Designing a minibinder against a Pedobacter RNA polymerase sigma factor

The surface this binder covers on the Pedobacter RNA polymerase sigma factor is mostly helical, with aromatic and aliphatic side chains interspersed with charged ones. The binder has 64 residues and three helices.

Target sequence: MTTDQFNLQVYAHASALKSYAYKFTNNLDDADDLVQDTMMKAIRYYDKFEQGTNFKGWLFVIMKNTFINNYRKTVKVQAVVSQEEEISSSQLMSSSTRNQAEGAFAMADIKKALDKLPTAYSVPFIRYVEGYKYEEIAAELSIPLGTVKTRIHQARELLKKQLQVYKQKFN

Starting binder: MPKTFEELKKQVKAVLDIMEEEAPDEKIDILIPIYLAYKALLKQGFDEKEVKEFINELYAKYLN

The predicted pose of the binder on its target:
Amino acid sequence: MTTDQFNLQVYAHASALKSYAYKFTNNLDDADDLVQDTMMKAIRYYDKFEQGTNFKGWLFVIMKNTFINNYRKTVKVQAVVSQEEEISSSQLMSSSTRNQAEGAFAMADIKKALDKLPTAYSVPFIRYVEGYKYEEIAAELSIPLGTVKTRIHQARELLKKQLQVYKQKFN
Amino acid sequence: MPKTFEELKKQVKAVLDIMEEEAPDEKIDILIPIYLAYKALLKQGFDEKEVKEFINELYAKYLN
């Protein structure tokens, strides 16, 4: 398939991409931006598409990943060991005290559980739940892919133990 | 361009929907992102009472 034929096929899916993008953005202008970014990436990385596989599905995966990447930039979430100095003492005290009576997860319990994890486990787990792929985490941390998977599994199990008071929520 | 609180709430929900769809049996994989969203929203300076109300809404929706 030529590059021009590939590009035409991408543009032919623009309407389907817009409908799918709206599910993520709930805003038509943001949906248009997401479609545009998705189409540019599909065209740039056309050689990553395997002929004979689901082309529309491949475009949707690119869109989902693009949306998650944009979200990460917007939120700028730090690793588990983020410094308390970056969050004021009054904010932490206010967030951890009186509203726990509502039956929700206590933020202090979650913070405590995360702080007890060794950084070797918490860092890859935090990246994973932020939406990074195993391969991206492995490259960022310079560790084998299998080690990433194992550390994420162990992080889950350690967190479930630390949050055992909530165990009926973890089926 | 900086996002408003309402725009960020929509984005958080969309990300959680993706995570729930991809890993429906691992509730810890949903709980921790909700906590991280809480920290991120406070760090950006949004009102703590409004952030707590939103986070409690998320816990009720995704972990109930």

None of these binders has been made or assayed, so every structure and binding effect is a computed prediction. Each candidate is built from the reference, the best design so far, and replaces it only by improving on it. Substituted residues always belong to the binder, and their contact partners to the target.

What happens with E22->D/D29->E/Y35->F? E22 in helix 1 and D29 in helix 2 form salt bridges with target K64 and R156, respectively, while Y35 lies against target M107, I110, K111 and L114.

Prediction: The set is predicted to diminish binding sharply, leaving no reliable pose. Both charges survive, so altered reach or the missing tyrosine hydroxyl may be responsible.

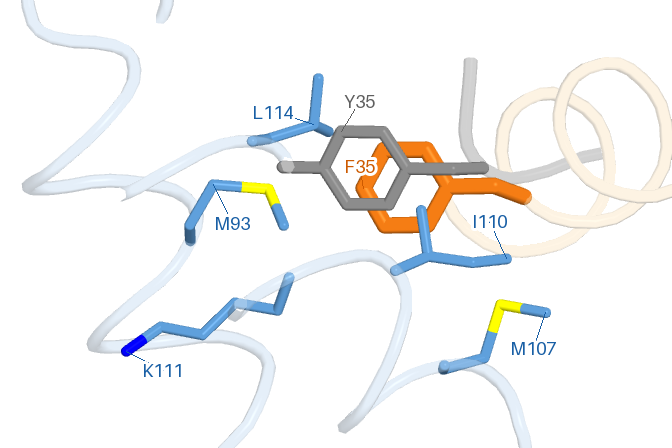
Y35->F beside target M107, I110, K111 and L114, with the old side chain gray, the new one orange and the target blue. Dashes in these pictures mark polar contacts in a single prediction; the text follows the consensus of the predictions, so the two can differ.

How does D29->K/L36->N/K43->R fare? Along helix 2, D29 pairs with target R156, L36 rests on I126, and K43 grazes Q78 and E86.

Prediction: Modelled binding is greatly diminished, and the binder cannot be placed with confidence. Lysine probably repels target R156, and asparagine may suit the nonpolar I126 poorly.

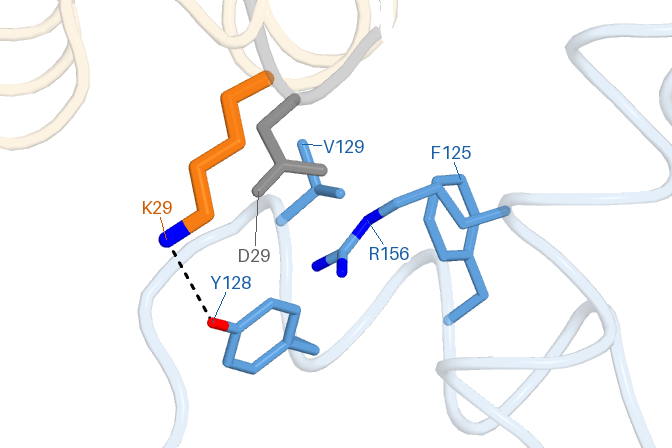
D29->K near target F125, Y128, V129 and R156.

What about K39->R/A40->R/L63->S? In helix 2, K39 has no steady partner and A40 meets target V75. Near the C-terminus, L63 touches target F105.

Prediction: This candidate is predicted to diminish binding. R39 reaches target I87, R40 keeps V75 and S63 moves to F170, but contacts elsewhere with target Y71, T74 and I126 disappear, perhaps outweighing the gains.

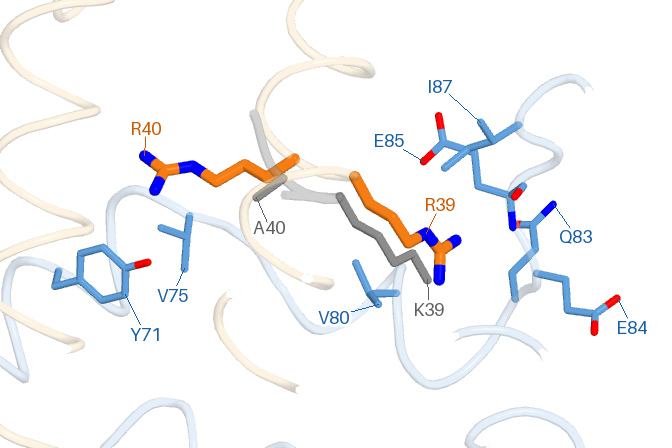
K39->R/A40->R with target Y71, V75 and I87.

Does Q11->E/K43->R/Y59->H make a difference? Q11 in helix 1 leans on target Y71, K43 skims Q78 and E86, and Y59 in helix 3 covers F105 and M107.

Prediction: Expected binding stays about the same. E11 touches target F67 and Y71, R43 remains peripheral, and H59 meets A104 and F105, suggesting an even exchange of contacts.

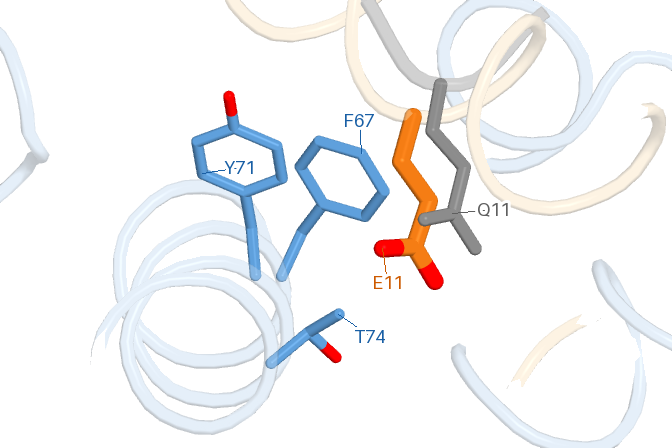
Q11->E beside target F67, Y71 and T74.

What follows from M19->P/L31->M/K52->H? M19 in helix 1 contacts target V129 and E130, and L31 in helix 2 sits among F105, I110 and F170. K52 in helix 3 has no lasting contact.

Prediction: These substitutions are predicted to diminish binding severely, and no dependable pose emerges. Proline may disrupt helix 1, though its effect is not isolated.

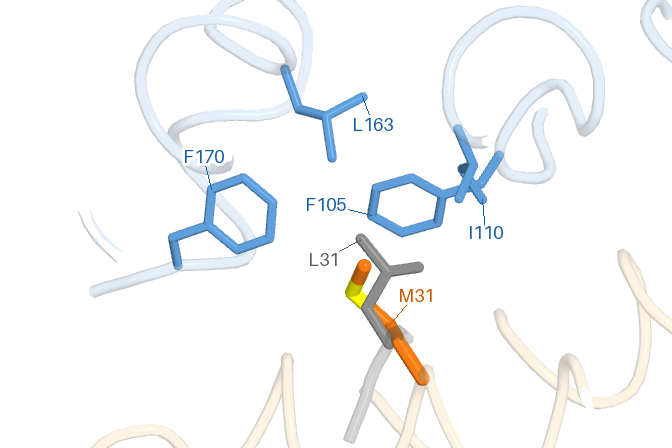
L31->M, laid onto the earlier design's pose, with target F105, I110, L163 and F170.

How does helix 2 respond to L36->I/K39->H/A40->V? L36 touches target I126, A40 touches V75, and K39 lacks a regular partner.

Prediction: Computed binding diminishes steeply, with the binder's placement uncertain. Two added beta-branched side chains could strain the helix or crowd the interface.

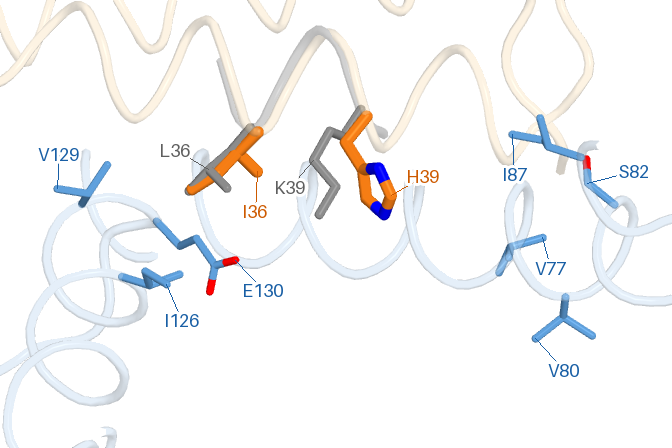
L36->I/K39->H near target I87, I126, V129 and E130.

What does D29->E do alone? The aspartate both rests against target R156 and forms a salt bridge with it.

Prediction: One extra methylene is predicted to diminish binding drastically, leaving no trustworthy pose. The site apparently needs aspartate's short reach as well as its charge, which could also account for the first candidate's result.

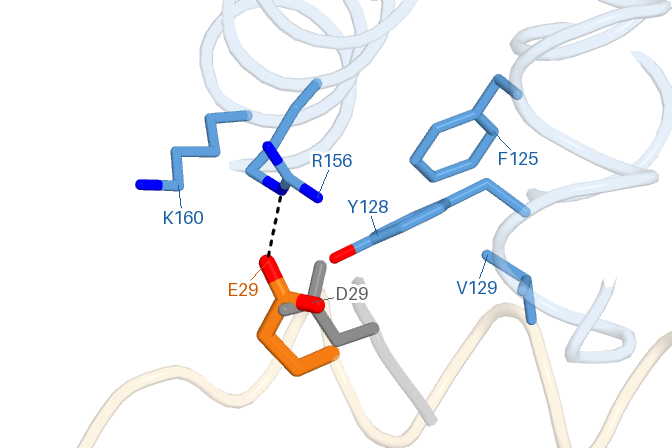
D29->E among target F125, V129, R156 and K160.

What is the effect of Y35->F/L36->K/Y38->F? These helix 2 residues contact the target's M107, I110, K111 and L114 patch, its I126 and its M107, respectively.

Prediction: Binding is predicted to diminish greatly, and the pose is unresolved. Placing a charge against target I126 may be costly, as may removing two hydroxyls.

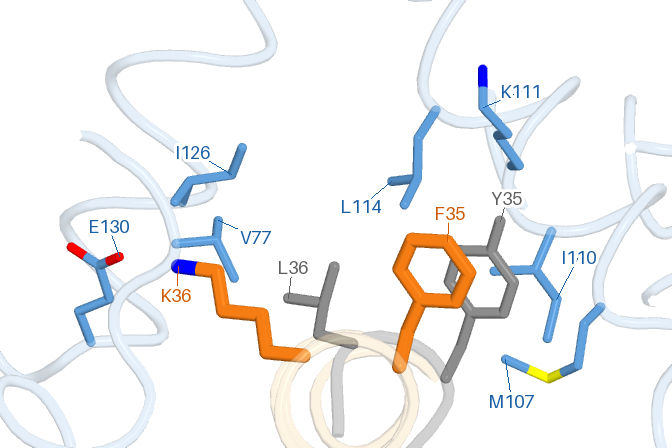
Y35->F/L36->K with target M107, L114, I126 and E130.

Where does V15->I/A23->Q/K52->E lead? V15 in helix 1 touches target Y71, while A23 in the following loop and K52 have no consistent partners.

Prediction: The trio is predicted to boost binding and becomes the reference. I15 spans target F67, I68 and Y71, Q23 hydrogen-bonds to Y128, and E52 stays free. Fuller hydrophobic packing, the new hydrogen bond or both probably contribute.

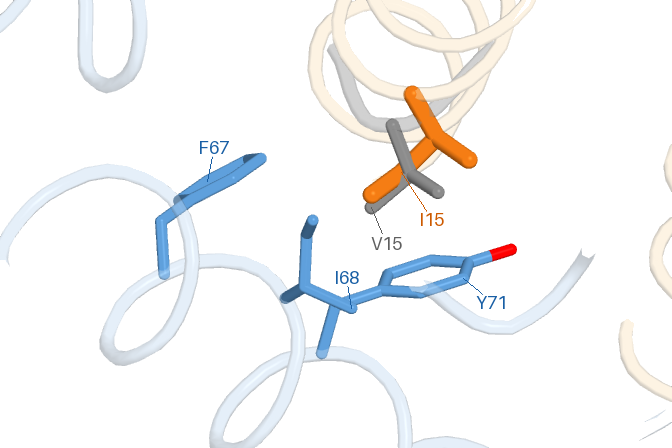
V15->I beside target F67, I68 and Y71.

How does L31->I/A37->L/L63->I compare? In this reference, L31 lies against target I110 and F170, A37 in helix 2 brushes Y71, and L63 just reaches K169.

Prediction: Expected binding is much diminished, with no credible pose. Different branching at binder position 31 or added bulk at 37 may spoil the fit.

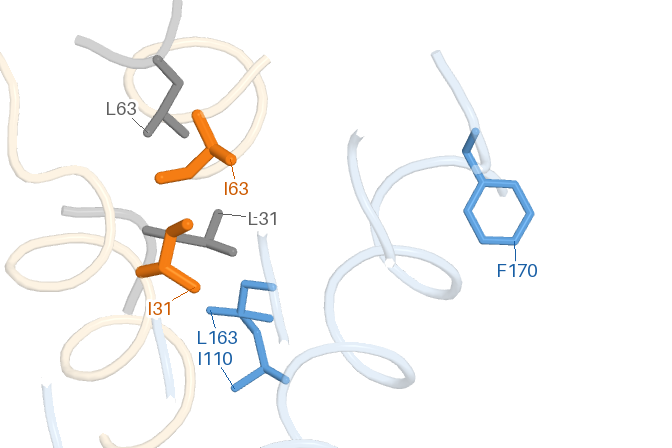
L31->I/L63->I near target I110, L163 and F170.

What does Q11->E do by itself? Q11 now rests on both target F67 and Y71.

Prediction: The substitution is predicted to diminish binding. E11 only grazes the two rings, possibly because a carboxylate favors water more than the neutral amide does in this setting.

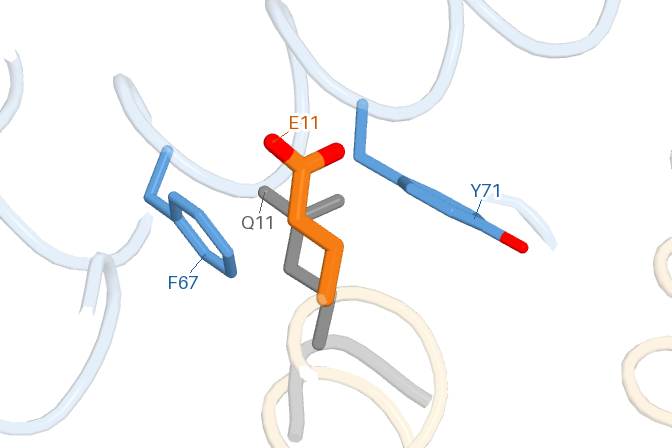
Q11->E with target F67 and Y71.

What comes of I15->D/K43->N/E52->V? I15 contacts target F67, I68 and Y71, while K43 and E52 have no steady partners.

Prediction: Modelled binding diminishes markedly and the pose moves. D15 leaves the hydrophobic patch for a salt bridge with target K73, N43 stays free, and V52 skims A104. The new ion pair probably cannot repay the lost packing.

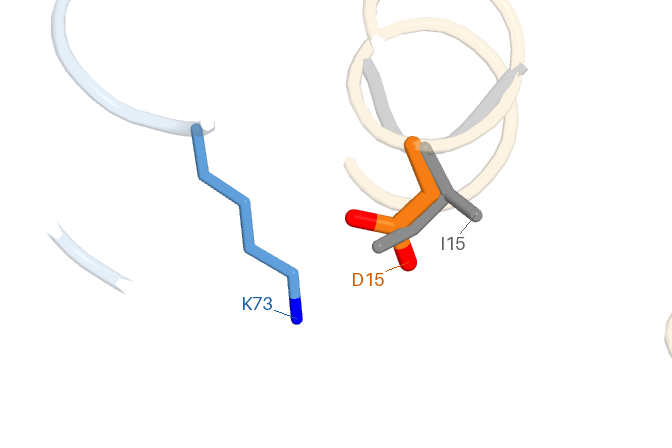
I15->D with target K73, the old binder laid onto the new pose.

How does Q11->E/M19->I/K43->E fare? Q11 meets target F67 and Y71, M19 meets V129, and K43 makes no sustained contact.

Prediction: Together they are predicted to boost binding, and all three carry forward. In a shifted pose, E11 keeps both rings, I19 loses steady contact and E43 brushes target Q78 and A79. Binder I18 and I28 gain target F67 and L163, respectively. Since Q11->E alone is unfavorable, the benefit likely depends on one or both of its companions.

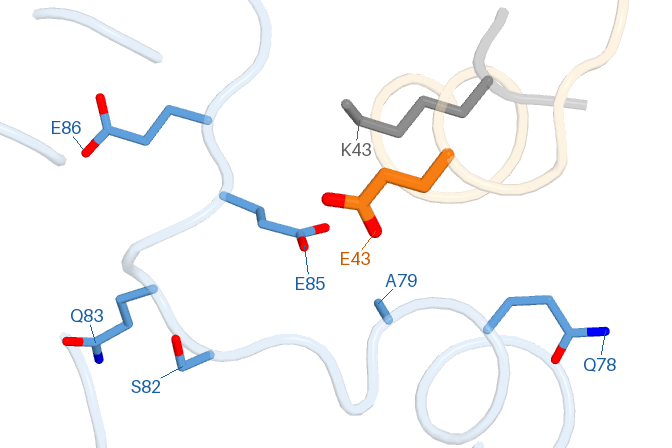
K43->E near target Q78, A79, S82 and E86.

What happens with E11->K/D25->E/Y38->F? E11 lies on target F67 and Y71, loop residue D25 lightly touches R156 and K169, and Y38 contacts M107.

Prediction: This combination is predicted to diminish binding heavily. Without a reliable pose, contacts cannot show whether the charge reversal, longer acid or lost hydroxyl is responsible.

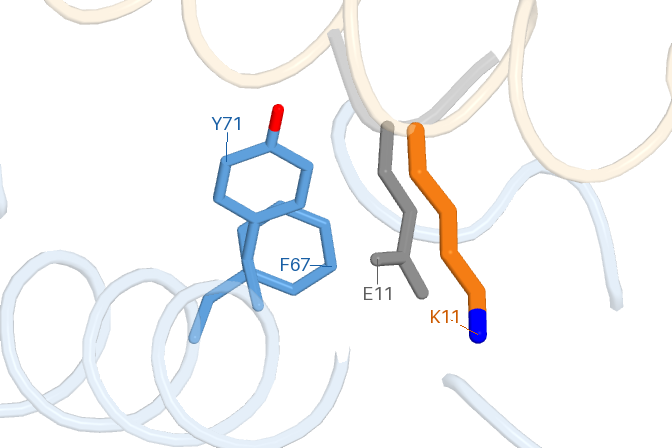
E11->K beside target F67 and Y71.

What about V12->Y/E26->N/A37->L? V12 in helix 1 rests on target Y71, which A37 grazes, and loop residue E26 lies against target K160.

Prediction: Computed binding is strongly diminished. Y12 keeps target Y71, while N26 and L37 make only glancing contacts. The binder shifts, parting its L31 from target I110 and its I32 from V129, so the added bulk may be displacing helix 2.

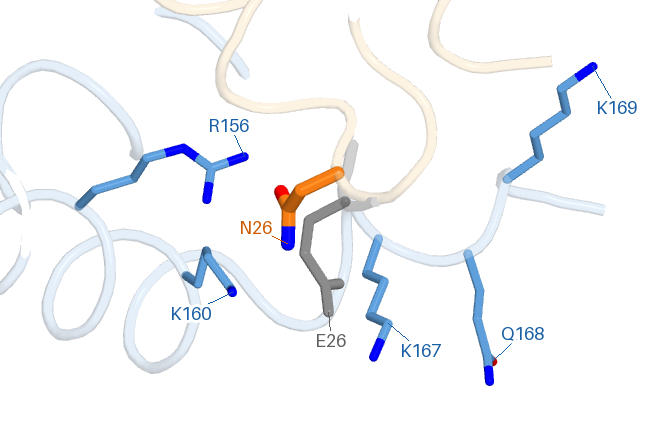
E26->N near target R156, K160 and K167.

Does E11->S/L36->I/N64->A alter the picture? E11 touches target F67 and Y71, L36 touches I126 and V129, and the terminal N64 has no regular partner.

Prediction: Binding is predicted to hold roughly level, so the reference stays. S11 retains target Y71, and I36 meets V75, V129 and E130. Isoleucine seems tolerable here, so the earlier loss involving L36->I may reflect its accompanying substitutions or the different reference.

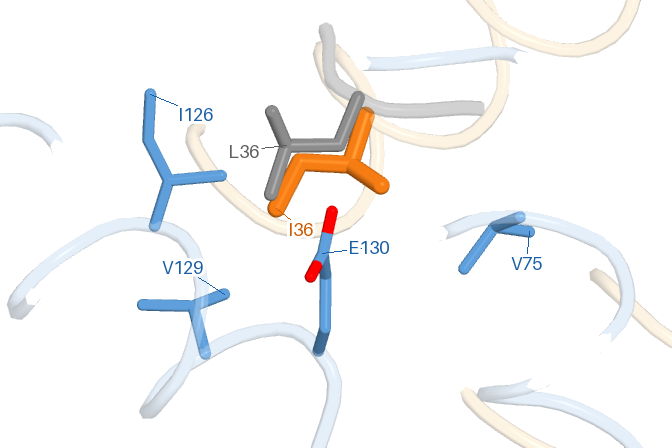
L36->I among target V75, I126, V129 and E130.

What does P33->F do? The proline sits within helix 2, against target V129.

Prediction: This single substitution is predicted to boost binding greatly, giving a new reference. F33 touches both target Y71 and V129. As the pose adjusts, binder L8 gains target Y71, and the backbone of binder K3 hydrogen-bonds to target Q78. The ring plausibly links two hydrophobic patches, and removing proline may also steady the helix.

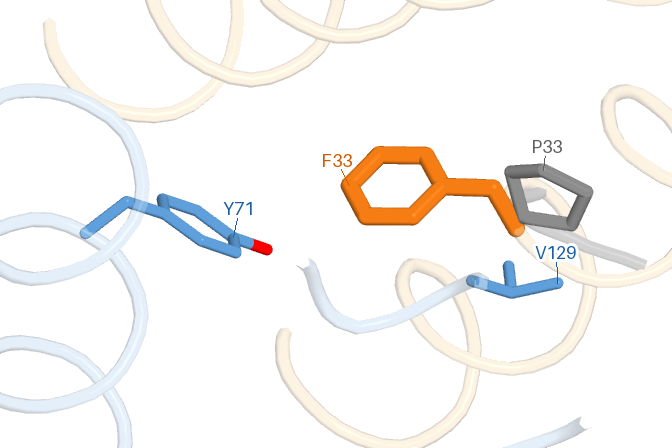
P33->F with target Y71 and V129.

What results from K13->R/E20->K/E50->D? K13 and E20 lie in helix 1 and E50 in helix 3, all without steady target contact.

Prediction: Modelled binding is essentially unchanged, and the reference stands. The new side chains also stay off the target, which probably explains why even a charge reversal is tolerated.

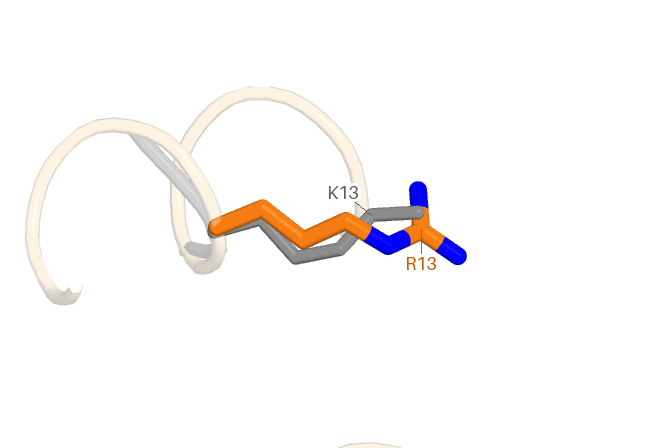
K13->R, with no target residue close enough to draw.

The best design overall carries Q11->E/V15->I/M19->I/A23->Q/P33->F/K43->E/K52->E and is predicted to bind far better than the starting binder.

Final binder: MPKTFEELKKEVKAILDIIEEEQPDEKIDILIFIYLAYKALLEQGFDEKEVEEFINELYAKYLN

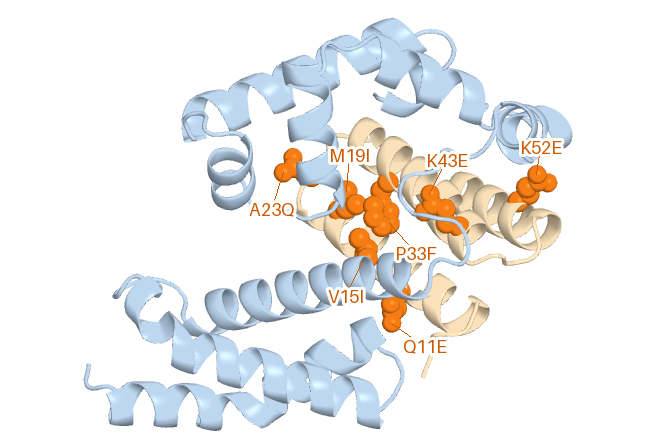
The whole final complex, with the target pale blue, the binder pale orange and side chains that differ from the start as orange spheres.

The predictions favor a broad hydrophobic face on binder helices 1 and 2. The clearest gain is phenylalanine at 33, spanning target Y71 and V129. Binder I15 and I18 cover the target's F24, F67, I68 and Y71 patch, while binder I28, L31, I32, Y35 and L36 supply aliphatic and aromatic packing across target M107, I110, L114, F125, I126, L159 and F170.

Among polar contacts, the predictions favor aspartate specifically at binder position 29, opposite target R156. The best design also pairs its E22 with target K64, E26 with K160 and Q23 with Y128, though none of these is tested alone. Binder positions 13, 20 and 50 appear tolerant. The main substitution to avoid is one that lengthens D29. Combined substitutions also argue, less directly, against charge at binder positions 15 or 36, proline at 19, leucine at 37, and removing the hydroxyls of Y35 and Y38.